# Fitting a nanobody to an Hpt domain

A methionine sits at the end of a helix in the Hpt domain protein from Bermanella, just ahead of a run of acidic residues. This surface was the target for a 115-residue nanobody. All structures here, and every gain, loss or lack of change in binding, were computed rather than measured.

Target sequence: MSSIDQHQMSELKEIMEDDFQDLIDTYLRDTERKLSDIQQALDAGDSQKVGELAHSLKGASANICALPLSELCATLERQGKSNDLQSSPQILQSIQTEYQSVKTALNQL

Starting nanobody: QVQLVESGGALVQPGGSLRLSCAASGFTNDIYRLRWYRQAPGKEREWVAGMFYLFGDISYEDSVKGRFTISRDDARNTVYLQMNSLKPEDTAVYYCNVRSGGGYWGQGTQVTVSS

Predicted starting complex, target first:
């Protein structure tokens, strides 16, 4: 299972031209900030904030062609919206693991 | 025909506010990135604020953080720069720049902040 859809990424790279590397750098920086914010919201039991941050990361990850990561974020979003964070620590760990795979793949472009 | 048109520049006193517009028309591709730049007389053009449409990421140059705000109206294909607490050093021609299958610049709009 590919962490990045290579066909969609190739199309995105063509569209972005000189802006492509800045797009990647921005995604990586913003995602690391959001992952830290999600951990803080989880620690505080703030399920609404968890849902909002997961929704944002879901959309950003889909837009960078990281569909497996986006699907994990959708799961966390649903948990936050249901006010049921019981398994959210495990999902966040899966998100962080998949993010490292995404980061490695993006850095090799 | 692709067009970017900035508007809203004016003469304003220190502490005042202005709202700039960058209206996009004729684009056949999606807009992926919009940036505001400014150029003061005798200086190089400098980046002010920007948005990646794909992420909704908005970023600002340090000297304008907390005073300037980007927003967008997708129905009008327009991006705004709300400028509050204006200072004389904000005096410049303001340009928008768009990535949409190519890079495009508007003609600029003059902002003058003076007593």
């Amino acid at each position: 299972m590919s962490s990045i859809d290579q066909h969609q990424m190739s199309e995105l790279k063509e569209i972005m031209e000189d802006d492509f590397q800045d797009l990647i750098d921005t995604y990586l920086r913003d995602t690391e900030r959001k992952l830290s914010d999600i951990q803080q919201a989880l620690d505080a039991g703030d399920s609404q904030k968890v849902g909002e941050l997961a929704h944002s990361l879901k959309g950003a990850s889909a837009n960078i062609c990281a569909l497996p990561l986006s699907e994990l974020c959708a799961t966390l979003e649903r948990q936050g919206k249901s006010n049921d964070l019981q398994s959210s620590p495990q999902i966040l760990q899966s998100i962080q693991t998949e993010y490292q795979s995404v980061k490695t793949a993006l850095n090799q472009l | 025909q692709v067009q970017l048109v900035e508007s809203g520049g004016a003469l304003v006193q220190p502490g005042g506010s202005l709202r700039l517009s960058c209206a996009a028309s004729g684009f056949t591709n999606d807009i992926y990135r919009l940036r505001w730049y400014r150029q003061a007389p005798g200086k190089e053009r400098e980046w002010v604020a920007g948005m990646f449409y794909l992420f909704g990421d908005i970023s600002y140059e340090d000297s304008v953080k907390g005073r300037f705000t980007i927003s967008r109206d997708d129905a009008r294909n327009t991006v705004y720069l709300q400028m509050n607490s204006l200072k004389p050093e904000d005096t410049a021609v303001y340009y928008c720049n768009v990535r949409s299958g190519g890079g495009y610049w508007g003609q600029g709009t003059q902002v003058t902040v003076s007593s």

Numbering runs sequentially along each chain and follows no antibody scheme. Each design was made from, and compared with, the best so far, called the parent sequence. All swaps were in the nanobody.

## Design 1

Tyr32Arg in CDR1 and Gly101Tyr in CDR3 were together predicted to weaken binding. Tyr32 had rested against the target's Ile15 and Met16, while Gly101 only grazed its Ile15 and Glu17. The variant could not be placed reliably. A charge beside nonpolar residues, or a bulky ring replacing glycine, might have been responsible.

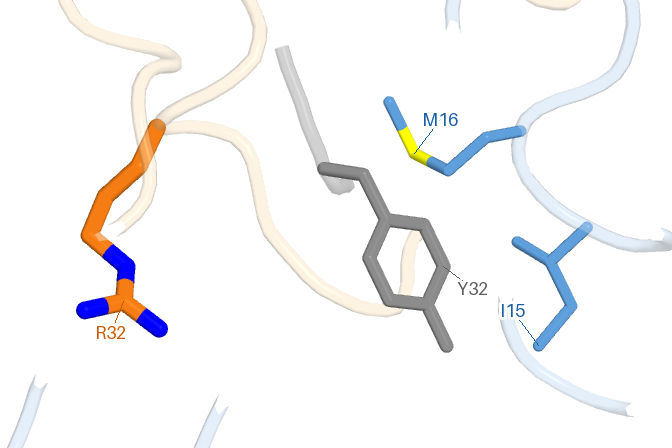
Tyr32Arg is overlaid on the earlier pose near target Ile15 and Met16, with the old side chain gray, the new one orange and target residues blue. Only one of the repeated predictions is pictured each time, with dashes for its possible hydrogen bonds; some don't hold up in repeat predictions, and the text doesn't count them.

## Design 2

Predicted affinity fell with Phe52Leu in CDR2 and Gly101Tyr. The Phe52 ring had touched the target's Met16, Asp22, Leu23 and Thr26, a span that the smaller leucine might not cover. No dependable pose emerged, however, and Gly101Tyr could equally have caused the loss.

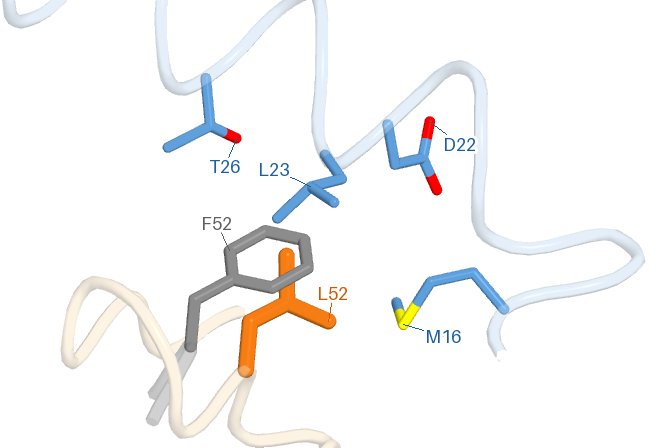
Phe52Leu is shown with target Met16, Asp22, Leu23 and Thr26.

## Design 3

Arg99Asn, in CDR3, was predicted to weaken binding. The arginine had formed salt bridges with the target's Glu17 and Asp19, lain against Met16 and Glu17, and hydrogen-bonded to the Met16 backbone. The variant's placement was uncertain, but a short, neutral asparagine probably lacked both the reach and the charge for this acidic stretch.

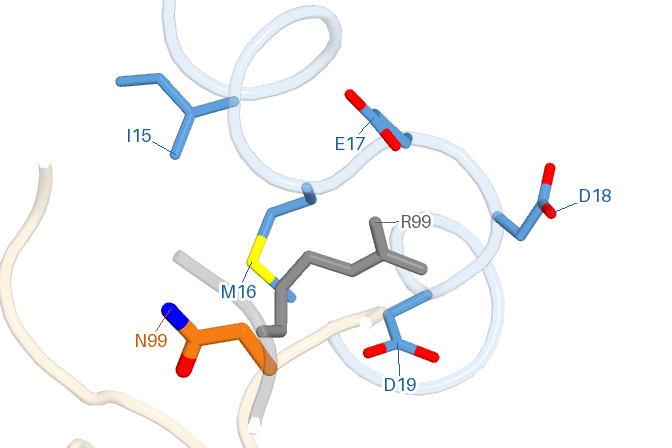
Arg99Asn is shown with target residues Ile15 through Asp19.

## Design 4

With Tyr32Lys alone, predicted affinity was lower. The model settled on no clear arrangement. Despite the acidic residues nearby, Tyr32's partners on the target were the nonpolar Ile15 and Met16, which plausibly suited a broad ring better than a flexible, charged chain.

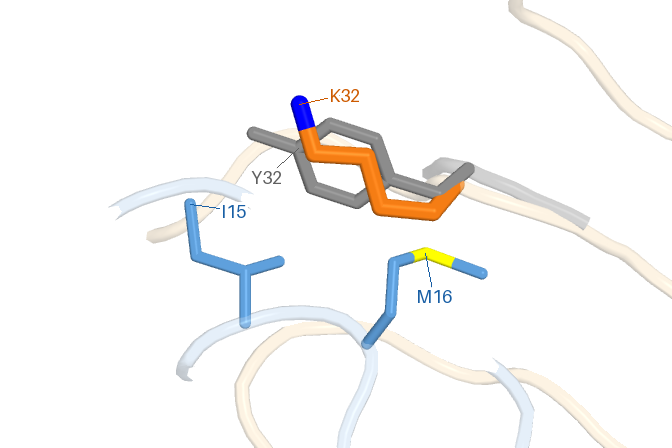
Tyr32Lys is shown with target Ile15 and Met16.

## Design 5

The CDR2 swaps Phe52Tyr and Phe55Met were predicted to weaken binding. Phe55 had nestled against the target's Leu23, Tyr27 and Ala60, and Phe52 shared the Leu23 contact. The added hydroxyl at 52 or the more flexible chain at 55 may have disturbed this packing, but there was no reliable pose to distinguish them.

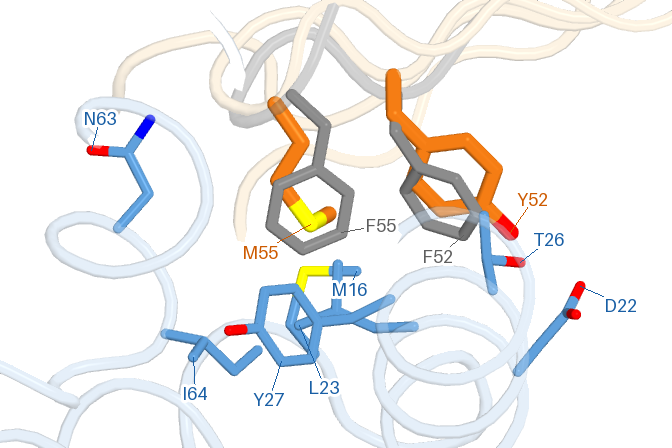
Phe52Tyr and Phe55Met are overlaid on the earlier pose near target Met16, Leu23, Thr26 and Tyr27.

## Design 6

Predicted affinity fell when Tyr32Leu was combined with Phe52His. Both original rings had touched the target's Met16, and the variant's position remained unresolved. Leucine offers less surface than tyrosine and histidine is more polar than phenylalanine, so either could have loosened the packing around that methionine.

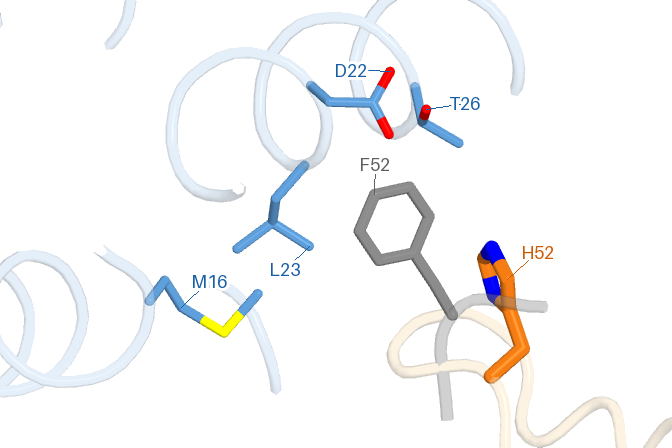
Phe52His is shown with target Met16, Asp22, Leu23 and Thr26.

## Design 7

The CDR2 swaps Leu54Met and Phe55Leu were predicted to strengthen binding. Met54 kept the leucine's contacts with the target's Leu23 and Asn63, including a backbone hydrogen bond to Asn63, and also reached Leu12. Leu55 retained the target's Leu23, Tyr27 and Ala60 and added Thr26. Meanwhile, the salt bridge to target Asp22 passed from the nanobody's Arg33 to its Arg35.

Broader nonpolar packing was a plausible explanation, though neither swap could be credited alone. Both entered the parent sequence.

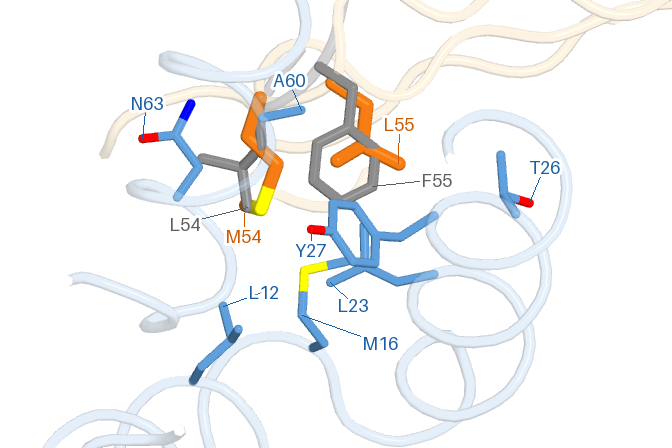
Leu54Met and Phe55Leu are shown with target Leu12, Leu23, Thr26, Tyr27, Ala60 and Asn63.

## Design 8

Arg33Asn, in CDR1, made predicted affinity fall sharply. The arginine had lain against the target's Asp19 and formed a salt bridge with it. No trustworthy pose was found, but asparagine cannot supply that ion pair, which suggested that the pairing helped anchor the nanobody.

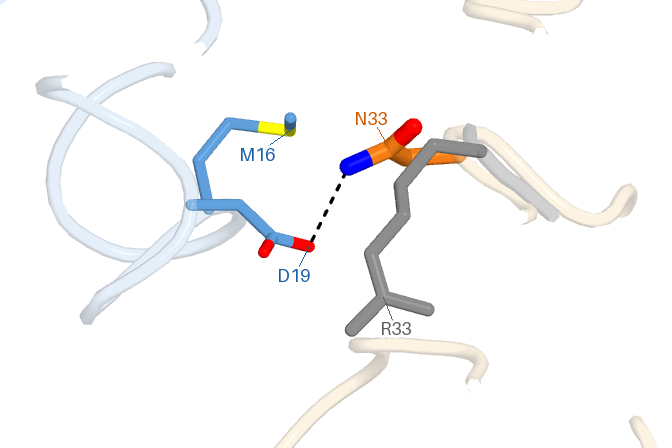
Arg33Asn is shown with target Met16 and Asp19.

## Design 9

Predicted affinity was lower with Arg35Met in CDR1. Arg35 had formed salt bridges with the target's Asp19 and Asp22, whereas the neutral methionine made no lasting contact. The nanobody's Arg33 picked up Asp22 and its Arg99 moved against Asp19, but packing was lost between Arg33 and Asp19 and between Phe52 and target Met16. The neighboring arginines apparently could not fully cover for the missing charge.

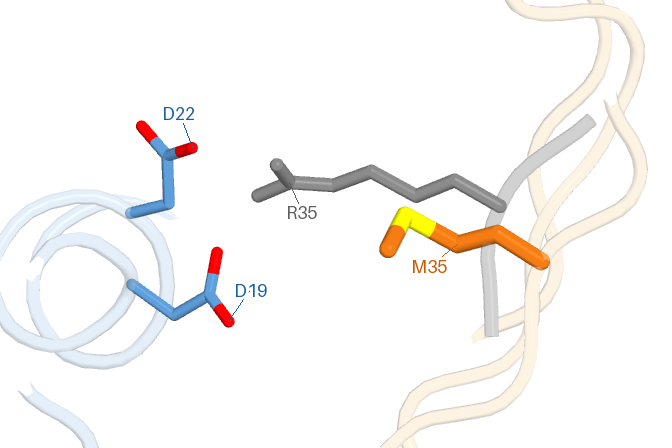
Arg35Met is shown with target Asp19 and Asp22.

## Design 10

Tyr32Pro was predicted to weaken binding greatly. The variant had no well-defined placement. Like lysine, proline removed the aromatic surface facing the target's Ile15 and Met16. It also restricts the backbone, and may have distorted CDR1 right beside the nanobody's Arg33.

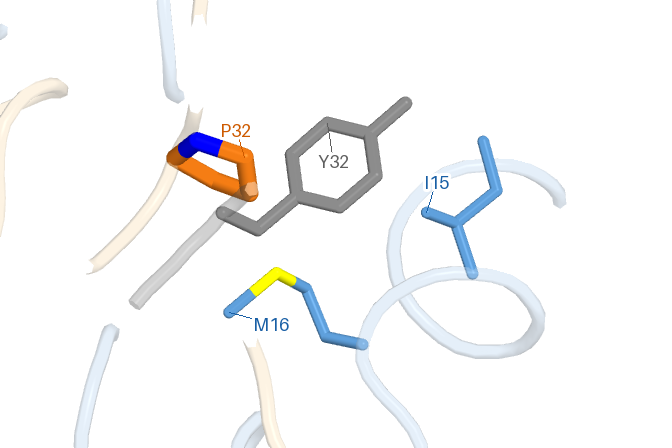
Tyr32Pro is shown with target Ile15 and Met16.

## Design 11

With Leu55Lys, predicted affinity was much lower. Leu55 had sat among the target's Leu23, Thr26, Tyr27 and Ala60. The new complex could not be modelled with confidence, but burying a charge in this largely nonpolar patch would probably be costly.

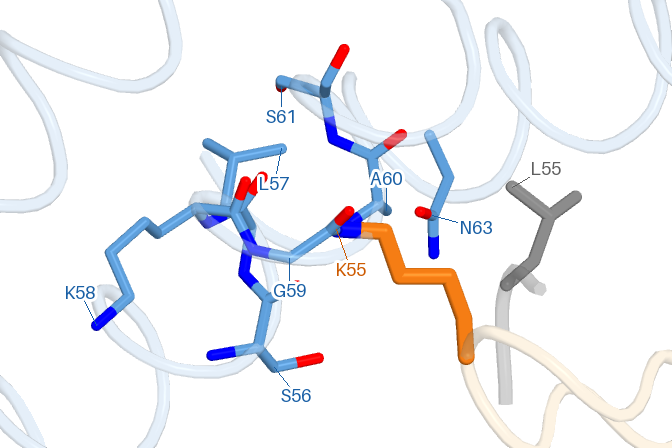
Leu55Lys is overlaid on the earlier pose near target residues Ser56 through Ser61 and Asn63.

## Design 12

Predicted affinity fell steeply with Phe52Asp and Arg99Tyr. Aspartate put a negative charge where a ring had touched the target's Met16, Leu23 and acidic Asp22. Tyrosine removed the charge that had paired with target Glu17 and Asp19. Either change could have been harmful, and the uncertain pose left their shares unknown.

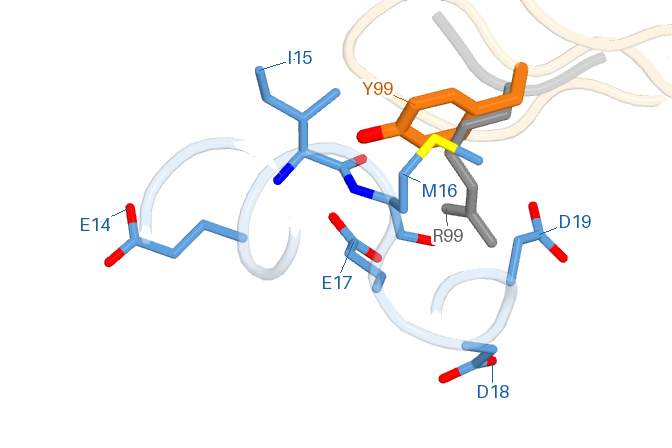
Arg99Tyr is overlaid on the earlier pose near target residues Glu14 through Asp19.

## Design 13

Arg33Lys and Leu55Phe were predicted to weaken binding substantially. The restored Phe55 touched the same target residues as the leucine. Lys33 kept a positive charge but paired with the target's Asp22 instead of Asp19. The nanobody's Arg35 lost Asp22, its Phe52 lost Met16, and its Arg99 gained a salt bridge to target Asp18.

Lysine may have been a poor substitute for arginine's broad, hydrogen-bonding tip, although the larger ring at 55 could also have shifted the fit.

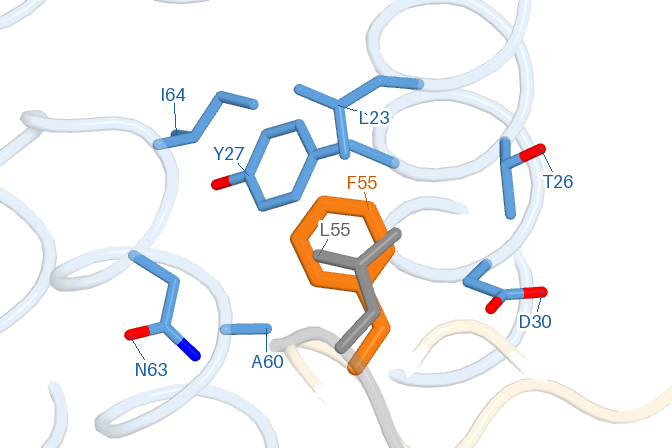
Leu55Phe is shown with target Leu23, Thr26, Tyr27, Ala60 and Asn63.

## Design 14

Arg99Ile left predicted affinity far lower. No convincing pose was obtained. Isoleucine, like asparagine and tyrosine before it, could not form salt bridges with the target's Glu17 and Asp19. With both polar and nonpolar replacements faring worse on their own, the lost charge was the likeliest common cause.

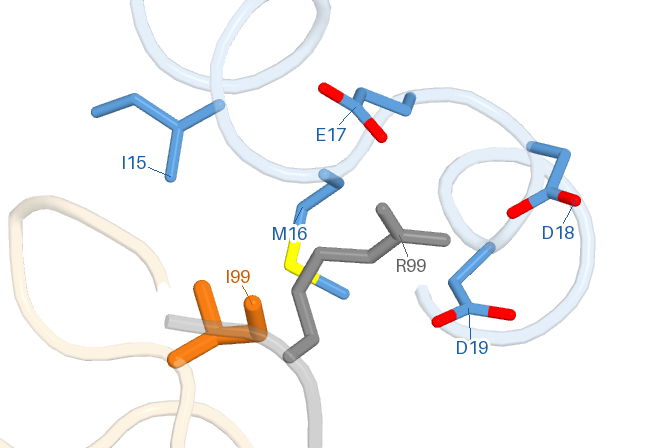
Arg99Ile is shown with target residues Ile15 through Asp19.

## Design 15

Predicted affinity rose with Gly103Leu in CDR3. Neither residue touched the target consistently, and the only new contact was the nanobody's Arg99 settling against target Asp19. Replacing glycine might have steadied the loop, but the contacts did not really explain the gain. Leu103 joined the parent sequence.

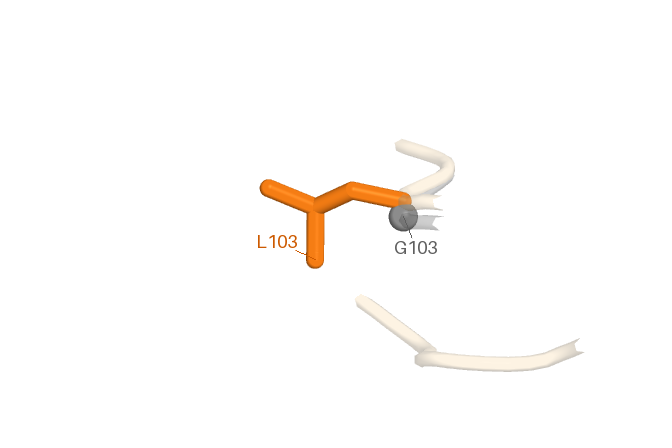
Gly103Leu is shown with no target residue close enough to draw.

## Design 16

Tyr32Phe with the CDR2 swap Asp57Leu was predicted to weaken binding considerably. Phe32 still touched the target's Ile15 and Met16. Asp57 had rested against target Thr26, close to the like-charged Asp30, and Leu57 touched both without that repulsion. The only contact lost was the packing of the nanobody's Arg33 against target Asp19.

These contacts hardly accounted for so large a drop. The tyrosine hydroxyl or the aspartate may have had a role that they did not reveal.

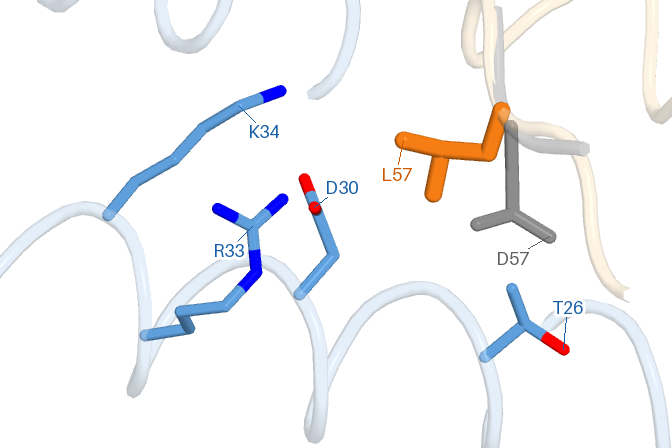
Asp57Leu is shown with the target's Thr26, Asp30, Arg33 and Lys34.

## Design 17

Predicted affinity was higher with Asn29Tyr in CDR1 and Gly101Arg in CDR3. Position 29 made no stable target contact before or after. Gly101 had also lacked one in the parent sequence, but Arg101 formed a salt bridge with the target's Glu11 and lay against Ile15.

Elsewhere, the nanobody's Arg33 took target Asp22 back from Arg35 and lost its packing against Asp19, while Arg99 lost a hydrogen bond to the target's Met16 backbone. The new ion pair was the most apparent reason for the gain, though Tyr29 may have contributed indirectly. Both swaps were kept.

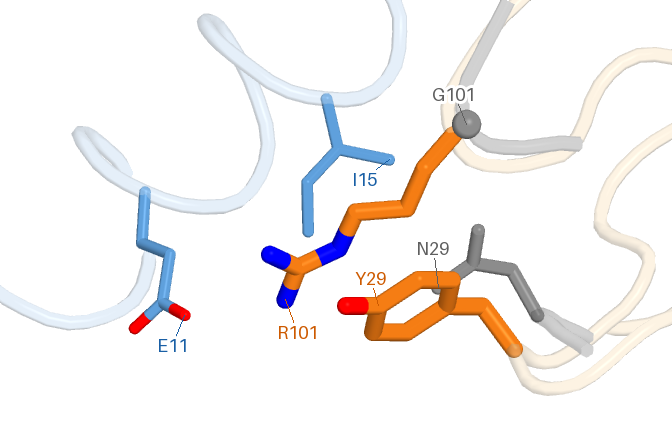
Asn29Tyr and Gly101Arg are shown with target Glu11 and Ile15.

## The best design

Design 17 was the best overall, carrying Asn29Tyr, Leu54Met, Phe55Leu, Gly101Arg and Gly103Leu. Its interface was modelled with confidence, and its predicted affinity was much higher than that of the starting nanobody.

Final nanobody: QVQLVESGGALVQPGGSLRLSCAASGFTYDIYRLRWYRQAPGKEREWVAGMFYMLGDISYEDSVKGRFTISRDDARNTVYLQMNSLKPEDTAVYYCNVRSRGLYWGQGTQVTVSS

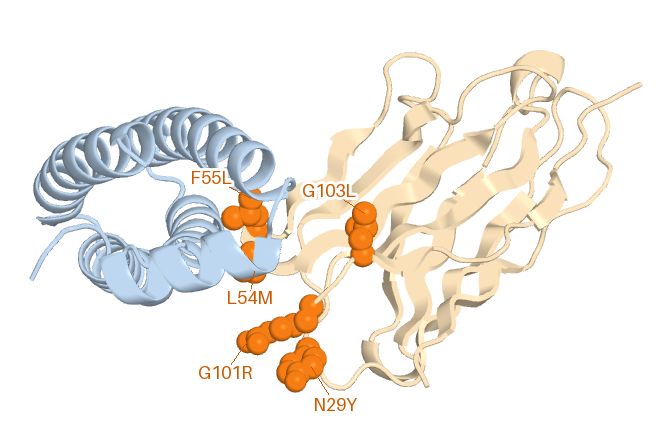
The final complex is shown with the target pale blue, the nanobody pale orange and side chains that differ from the start as orange spheres.

## What this target wants from a binder

The predictions favored arginines facing the target's acidic residues: Arg33 at Asp19 and Asp22, Arg35 at Asp19, Arg99 at Glu17 and Asp19, and Arg101 at Glu11. Neutral replacements at 33, 35 and 99 all lowered predicted affinity, and lysine at 33 did poorly in the one pairing tried.

They also favored uncharged, largely nonpolar side chains over the hydrophobic surface. On the nanobody, that meant Tyr32 against target Ile15 and Met16, Phe52 across Met16 and Leu23, Met54 reaching Leu12 while its backbone bonded to Asn63, and Leu55 among Leu23, Thr26, Tyr27 and Ala60. Phe52 was never changed alone, so its case was less certain. Leu103 was favored without any steady contact, whereas Tyr29 was never tested separately.

The predictions argued against lysine at 32 or 55 and proline at 32. They also gave reason for caution with tidy-looking fixes, since the design that removed the like-charge pairing at Asp57, along with the Tyr32 hydroxyl, was predicted to bind much more weakly.